Shaping a nanobody against L-dopachrome isomerase

The surface this nanobody covers on L-dopachrome isomerase, from a Verrucomicrobiales bacterium, is made mostly of loops, along with two short helical stretches. It mixes hydrophobic side chains with charged ones and exposed backbone. All structures and outcomes here are computed, with each substitution's effect inferred from a predicted interface and never measured.

Target sequence: MPLLKIQVSEEVSSEKVEVLLERGTDLVVDLMGKPRGVVQVVVEPGMAMAFGGEAGNSALVELRSLGLPEDMARELSAGICGMLEGELGVPAERVFINFFDFPRPMWGWDGKTFG

Starting nanobody: DVQLVESGGGLVQAGGSLRLSCAASGFTLDDYDMYWGRQAPGKGREWVSGIFAGSDITAYASSVKGRFTISRDNAKNTLYLQMNNLKPEDTALYYCVKDNLGDFGTTVSYGNLYYWGQGTQVTVSS

Modelled complex:
Amino acid sequence: MPLLKIQVSEEVSSEKVEVLLERGTDLVVDLMGKPRGVVQVVVEPGMAMAFGGEAGNSALVELRSLGLPEDMARELSAGICGMLEGELGVPAERVFINFFDFPRPMWGWDGKTFG
Amino acid sequence: DVQLVESGGGLVQAGGSLRLSCAASGFTLDDYDMYWGRQAPGKGREWVSGIFAGSDITAYASSVKGRFTISRDNAKNTLYLQMNNLKPEDTALYYCVKDNLGDFGTTVSYGNLYYWGQGTQVTVSS
């Protein structure tokens, strides 16, 4: 049950947003092995953002999941940065990623919780 | 020893029904997220349906929603897939899958995230 939320500093065309939604979903399914039907991706372009005190092409990413081992988080960090660099030209050094491993009772879906 | 033994596959005409079973041993089925996966000839593995640990929450691939029903019987430690209104594109080797992610804490690696059964063949004739 992963949620991938991507905030980027630059404006992004609607066509590229659609690509990121699809690529982000594929990335999570491929690297985490979670069912595609419970993967959610959010893309928010045009965010007021500074990294190291500098404006410019940068991103803030959050990945929330039920179960998130350290080896998986390391692979996801590399994969997310590769996707953002390839699609948007965001340098990996200007990307922060926060990983959140949630208890099942704290994740709601379909009017219920997983706990 | 973890074992997953799928059964109930076979040849069926389009529009027909089959019920797949997966007998689990070596673990309590209700403690884990469990999936059905499939692999059609010449294609990659595809997730079909899931049922989540300790709950009655289920999820389905869009291609099977409304036709397939996942369930489990905790007394028999058995997972089921009821497949109705079968189509030729449902032809595949069907696998029972155990999600190991909750077992491993800080030591889980990609090499042991999932345990896959041997599979049971479903063939849908037009």

Residues are numbered sequentially along each chain, without an antibody numbering scheme. Substitutions always refer to the binder, whose variable loops are CDR1, CDR2 and CDR3. Each round modifies the incumbent, the best design so far, and is judged against it.

Round 1. Asp99, in CDR3, forms a salt bridge with target Lys34. How does Asp99Tyr rate as a modification to binding?

Result: Beneficial, the prediction says, and it becomes the incumbent. Tyr99 hydrogen-bonds to the backbone of target Met32 and lies against Gly33 and Lys34. Binder Tyr114 loses its own bond to Met32, while binder Phe104 reaches target Asp101 and Phe102. A ring that covers this loop and bonds to it probably offers more than an exposed charge pair.

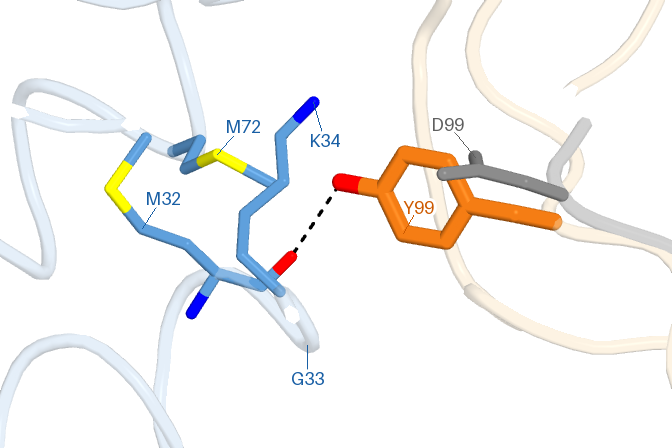
Asp99Tyr beside target Met32, Gly33 and Lys34, with the old side chain gray, the new one orange and target residues blue. Here and below, any dashes link polar atoms that lie close in one sampled model; the text follows the consensus of the predictions, so the two can differ.

Round 2. Tyr110, in CDR3, now only grazes target Asp71. Does Tyr110Lys make the binder less effective?

Result: No, it is predicted to be about equally effective, and the incumbent stays. Lys110 merely brushes target Asp30, so one marginal contact seems to replace another.

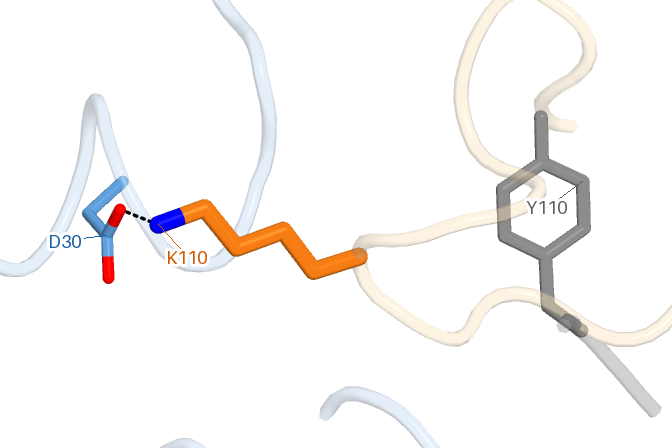
Tyr110Lys near target Asp30, with the old binder laid onto the new pose.

Round 3. Tyr35, in CDR1, rests on target Pro35, and Ile57, in CDR2, sits against target Trp109, Lys112, Thr113 and Phe114. Does Tyr35Ile/Ile57Glu make the association less stable?

Result: Yes, far less stable in the model, and the pair is dropped. The binder cannot be placed with confidence. Removing a ring from the proline or bringing a charge to an aromatic patch could each be responsible.

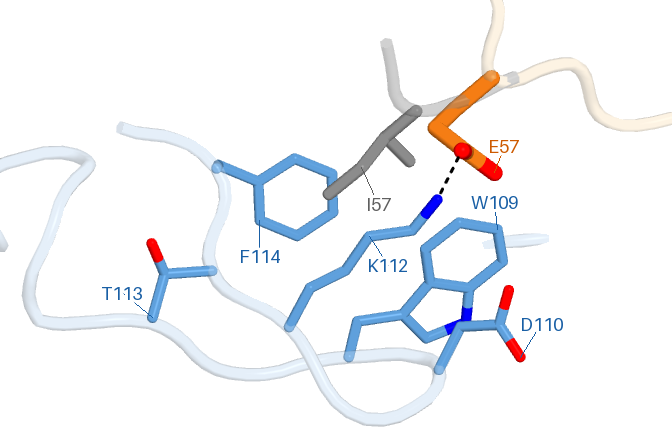
Ile57Glu with target Trp109, Lys112, Thr113 and Phe114.

Round 4. Asp33, in CDR1, forms a salt bridge with target Arg104, while Tyr114, in CDR3, lies on target Gly33 and hydrogen-bonds to its backbone. Which way does binding move with Asp33Glu/Tyr114Thr?

Result: Downward: predicted binding deteriorates, so neither is kept. The longer Glu33 pairs with target Lys34 instead of Arg104, and Thr114 makes no lasting contact. Either the changed partner or the lost backbone bond may account for the decline.

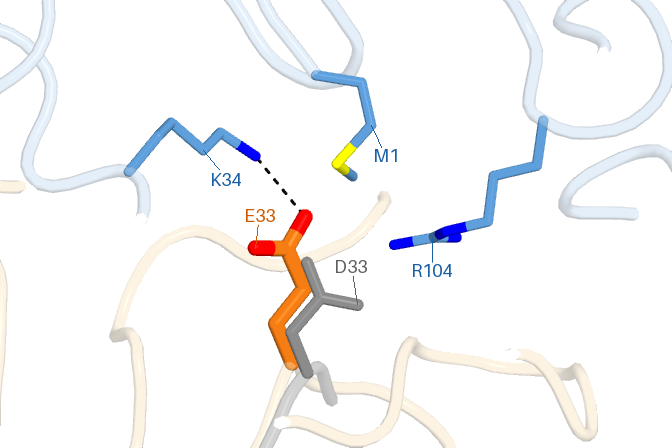
Asp33Glu with target Met1, Lys34 and Arg104.

Round 5. In CDR3, Leu113 leans on target Met32, next to the contact between Tyr114 and target Gly33. How does Leu113Ser/Tyr114Ser rate?

Result: Harmful, most likely, and the incumbent holds. Both serines only skim their former partners, suggesting they are too short to cover this edge. New contacts from binder Trp47 to target Gly37 and from binder Tyr99 to target Met32 do not appear to compensate.

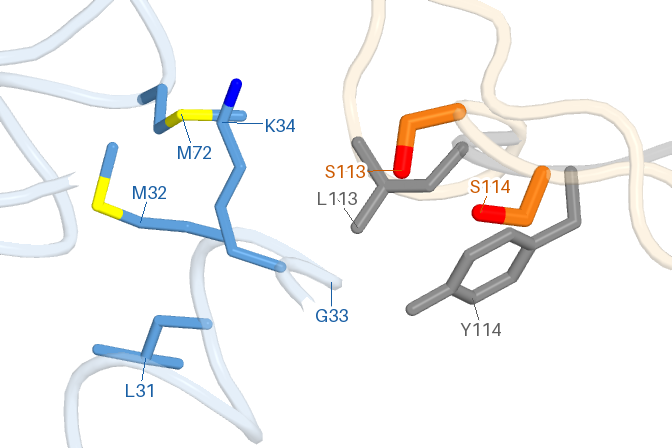
Leu113Ser/Tyr114Ser beside target Met32, Gly33 and Lys34.

Round 6. Ser55, in CDR2, touches target Phe114, and Tyr99 holds the target loop from Met32 to Lys34. Does Ser55Asp/Tyr99Lys render the binder less effective?

Result: Yes, much less effective by prediction, and both are discarded. No reliable binding arrangement emerges. Lys99 would bring a positive charge near target Lys34, and Asp55 a negative one beside a hydrophobic ring, but their effects cannot be separated.

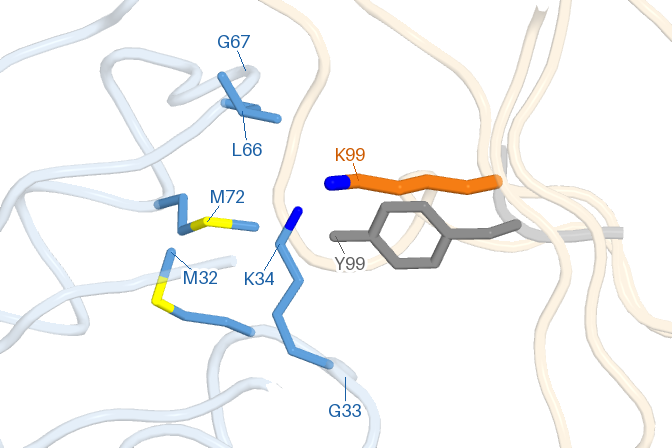
Tyr99Lys with target Met32, Gly33, Lys34 and Met72.

Round 7. Binder Asp33 pairs with target Arg104, and binder Ile57 lies on the patch around target Trp109. Does Asp33Glu/Ile57Phe destabilize the association?

Result: Yes, the modelled association is less stable, and the pair is set aside. Glu33 again turns to target Lys34. Phe57 keeps target Trp109 and Phe114 but trades Lys112 and Thr113 for Met1 and Val38. Both declines involving Glu33 cast suspicion on it, though it is never tested alone.

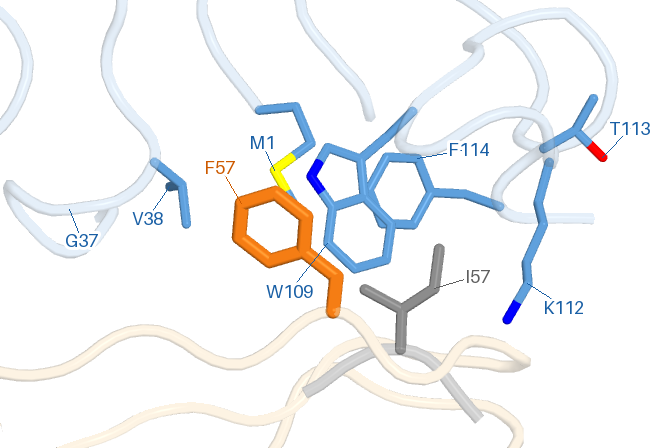
Ile57Phe among target Met1, Val38, Trp109 and Phe114.

Round 8. Asp103, in CDR3, forms a salt bridge with target Arg104, and Tyr114 bonds to the backbone of target Gly33. In which direction does Asp103Ile/Tyr114Asn shift binding?

Result: Upward: predicted binding improves, and both enter the incumbent. Ile103 lies against Arg104, whose long side chain offers a packing surface as well as a charge. Asn114 preserves the Gly33 hydrogen bond, which threonine and serine did not. Nearby, binder Leu113 gains target Gly33 and binder Leu101 exchanges target Met72 for Gly67, while binder Phe104 loses its contacts. Neither substitution can take the credit alone.

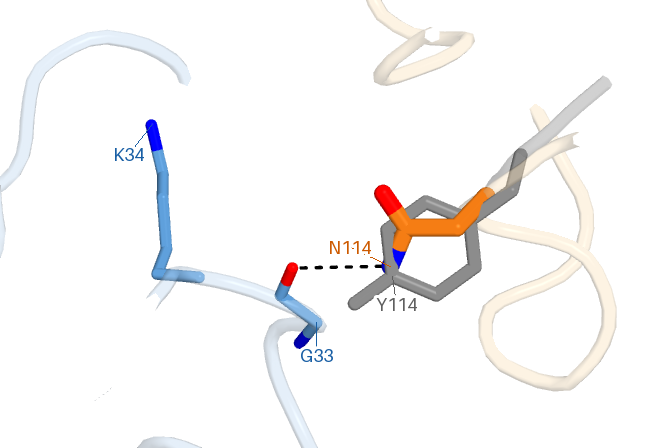
Tyr114Asn next to target Gly33 and Lys34.

Round 9. Leu101, in CDR3, rests on target Gly67 and Pro69. How does Leu101Ile rate as a modification?

Result: Neutral, most likely, so leucine stays. Ile101 keeps Pro69 and lets go of Gly67, which suggests that the proline is the more important partner.

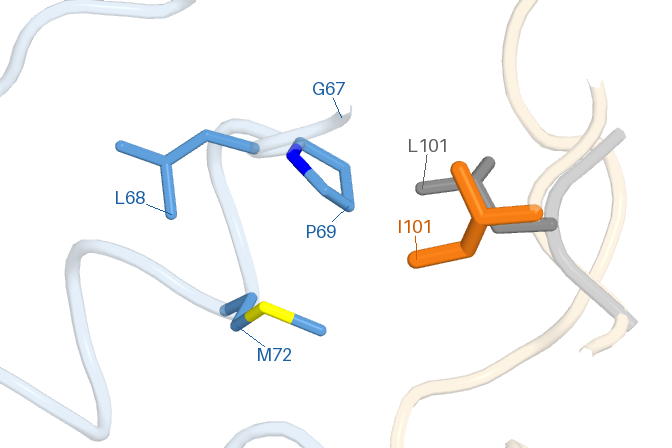
Leu101Ile beside target Gly67, Leu68 and Pro69.

Round 10. Binder Asp33 still pairs with target Arg104, whereas Val108, in CDR3, has no consistent partner. Does Asp33Tyr/Val108Pro make the binder less effective?

Result: Yes, predicted binding is far weaker, and the incumbent remains. The model finds no convincing placement. Tyrosine cannot form the salt bridge and adds bulk, while proline could distort CDR3 without touching the target at all.

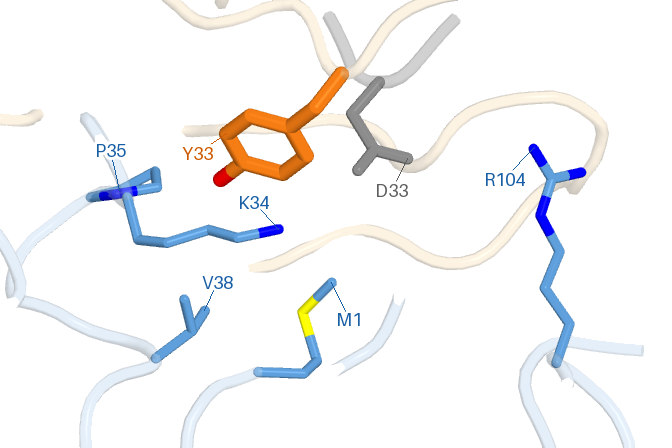
Asp33Tyr with target Lys34, Pro35 and Arg104.

Round 11. Binder Tyr35 lies against target Pro35. Does Tyr35Asp make the association less stable?

Result: Yes, far less stable as computed, and it is not kept. The binder's position becomes uncertain. Aromatic rings stack well on proline, and a small, charged aspartate offers no such face. Loss of that face could also contribute in round 3.

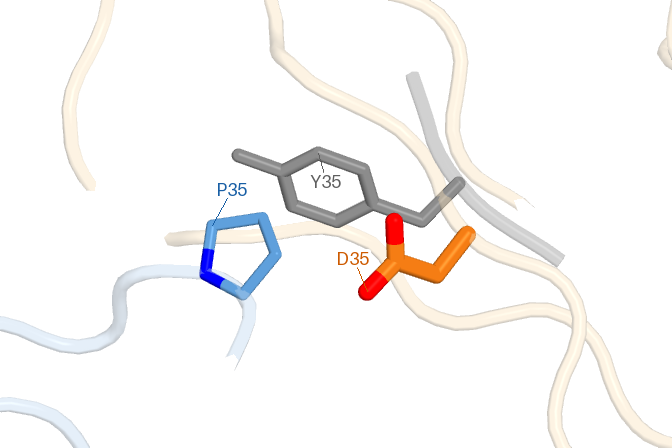
Tyr35Asp facing target Pro35.

Round 12. Phe52, in CDR2, contacts target Met1 and Phe114. Which way does Phe52Leu move binding?

Result: Sharply downward in the prediction, so phenylalanine stays. No dependable complex is modelled. Leucine is also hydrophobic, so this site seems to need the reach or flat shape of a ring.

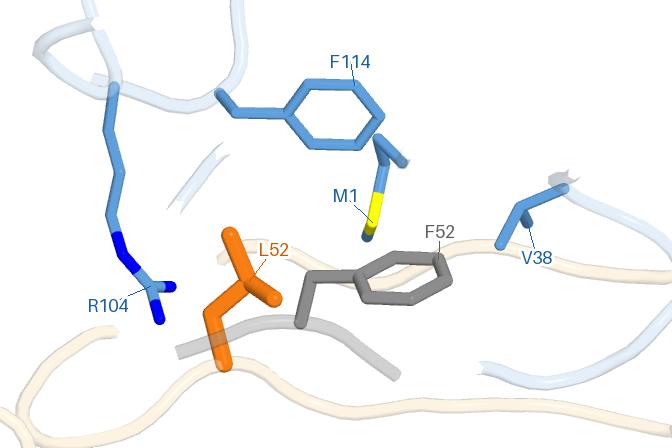
Phe52Leu among target Met1, Val38, Arg104 and Phe114.

Round 13. Binder Ile57 sits on the patch around target Trp109, and binder Tyr110 now touches target Glu75. How does Ile57Leu/Tyr110Pro rate?

Result: Neutral, by prediction, and the incumbent is unchanged. Leu57 retains target Trp109, Lys112 and Phe114, losing only Thr113, and Pro110 still meets Glu75. Both replacements appear to do roughly the old job, although opposing effects could cancel.

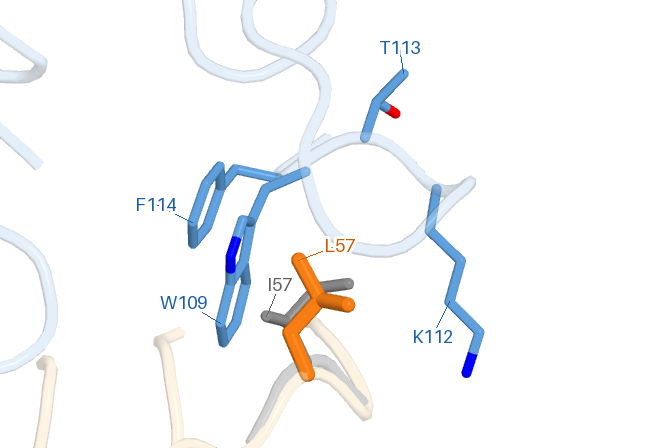
Ile57Leu against target Trp109, Lys112, Thr113 and Phe114.

Round 14. Binder Ile103 lies along target Arg104. Does Ile103Gln render the binder less effective?

Result: No, it is expected to be about as effective, and isoleucine is retained. Gln103 rests on the same arginine, so the position apparently accepts polar as well as hydrophobic uncharged side chains.

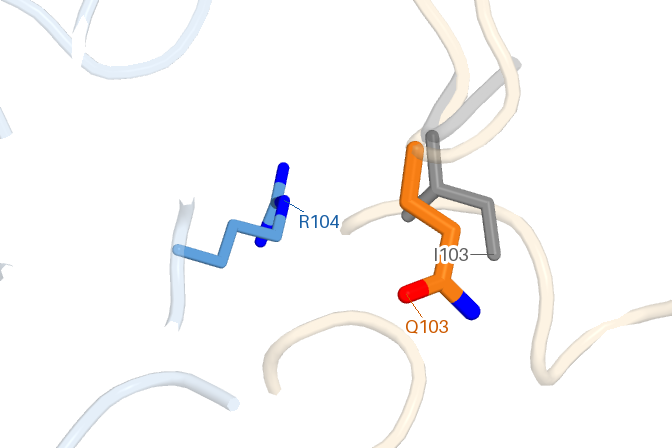
Ile103Gln alongside target Arg104.

Round 15. Binder Phe52 touches target Met1 and Phe114, while binder Val108 makes no regular contact. Does Phe52Asn/Val108Lys destabilize the association?

Result: Yes, severely in the model, and both are dropped. The binder has no trustworthy placement. Given round 12, losing the ring at position 52 is probably enough to explain this, leaving the effect of Lys108 unknown.

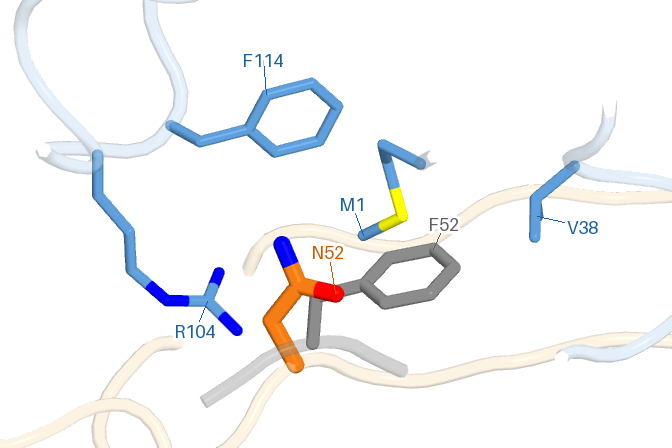
Phe52Asn with target Met1, Val38, Arg104 and Phe114.

Round 16. Binder Tyr99 bonds to the backbone of target Met32 and covers Gly33 and Lys34. In which direction does Tyr99Asp, a return to the starting residue, shift binding?

Result: Steeply downward, as predicted, so tyrosine stays. The complex can no longer be modelled with confidence, although the starting design accommodated Asp99. With positions 103 and 114 changed, the binder may depend more heavily on this tyrosine.

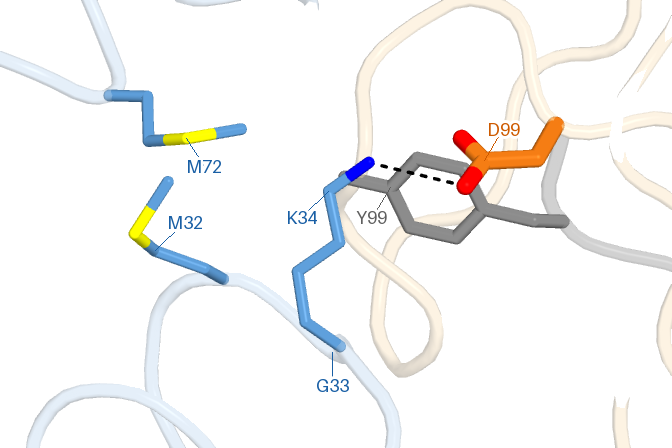
Tyr99Asp beside target Met32, Gly33 and Lys34.

Round 17. Binder Ile57 contacts target Trp109, Lys112, Thr113 and Phe114. How does Ile57Glu rate on its own?

Result: Very harmful, the model indicates, and it is discarded. Glu57 stays against Lys112, Thr113 and Phe114 but loses Trp109, which binder Phe52 now touches. No salt bridge with the lysine appears, so the likely cost is an unpaired charge on a largely hydrophobic patch. This substitution may have been sufficient for the fall in round 3.

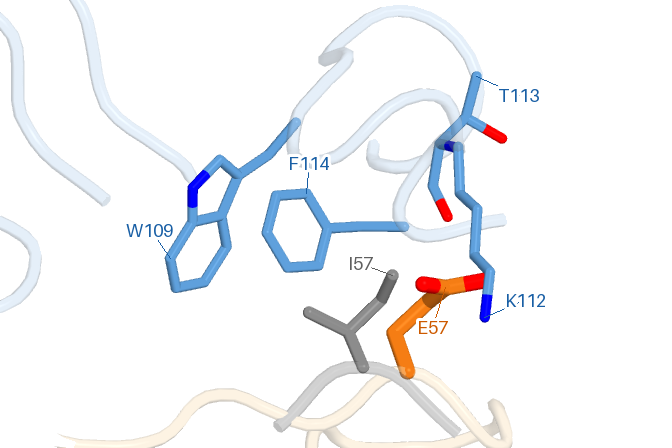
Ile57Glu near target Trp109, Lys112, Thr113 and Phe114.

Round 18. Binder Tyr110 rests on target Glu75. Does Tyr110Leu make the binder less effective?

Result: No, it is predicted to be more effective, and it becomes the incumbent. Leu110 contacts target Asp71, Met72 and Glu75 along one helix. Its branched hydrophobic side chain probably fits against the methionine in a way that tyrosine, lysine and proline do not in the preceding rounds.

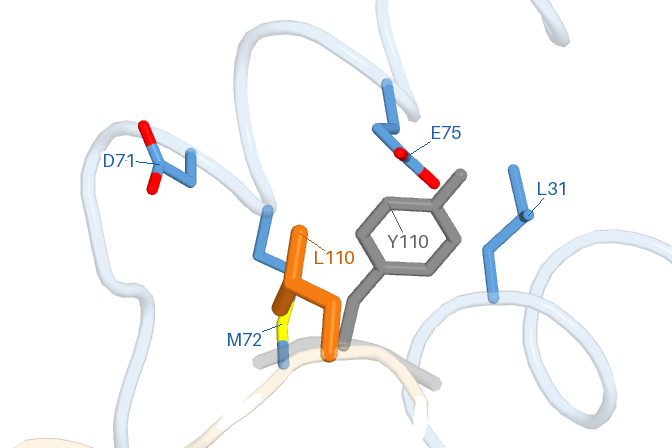
Tyr110Leu with target Leu31, Asp71, Met72 and Glu75.

The best design overall carries Asp99Tyr/Asp103Ile/Tyr110Leu/Tyr114Asn, all in CDR3. Its predicted binding is far better than that of the start, and its modelled interface is moderately confident.

Final nanobody: DVQLVESGGGLVQAGGSLRLSCAASGFTLDDYDMYWGRQAPGKGREWVSGIFAGSDITAYASSVKGRFTISRDNAKNTLYLQMNNLKPEDTALYYCVKYNLGIFGTTVSLGNLNYWGQGTQVTVSS

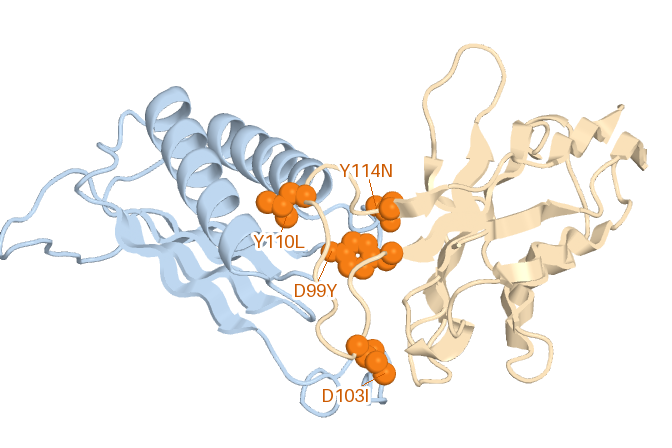
The whole final complex, with the target pale blue, the binder pale orange and the side chains that differ from the start as orange spheres.

What does this target want from a binder? The predictions favor aromatic side chains at three binder positions: Tyr35 on target Pro35, Phe52 against target Met1 and Phe114, and Tyr99 over the target loop from Met32 to Lys34. They also favor an aliphatic residue at position 57, on the patch around target Trp109, and leucine at 110, against the helix bearing target Met72.

Around these, the preferred design keeps binder Asp33 paired with target Arg104, Leu113 on target Met32, and Asn114 bonded to the backbone of target Gly33, though the evidence for each comes from paired substitutions. There is more latitude at binder position 101, where leucine or isoleucine meets target Pro69, and at 103, where isoleucine or glutamine lies on target Arg104.

The predictions argue against removing the three rings or putting an acidic side chain at binder position 35, 57 or 99, even where a target lysine is close. Less firmly, they discourage altering Asp33 or shortening positions 113 and 114 to serine. On this surface, close packing and backbone hydrogen bonds are generally expected to offer more than added charge.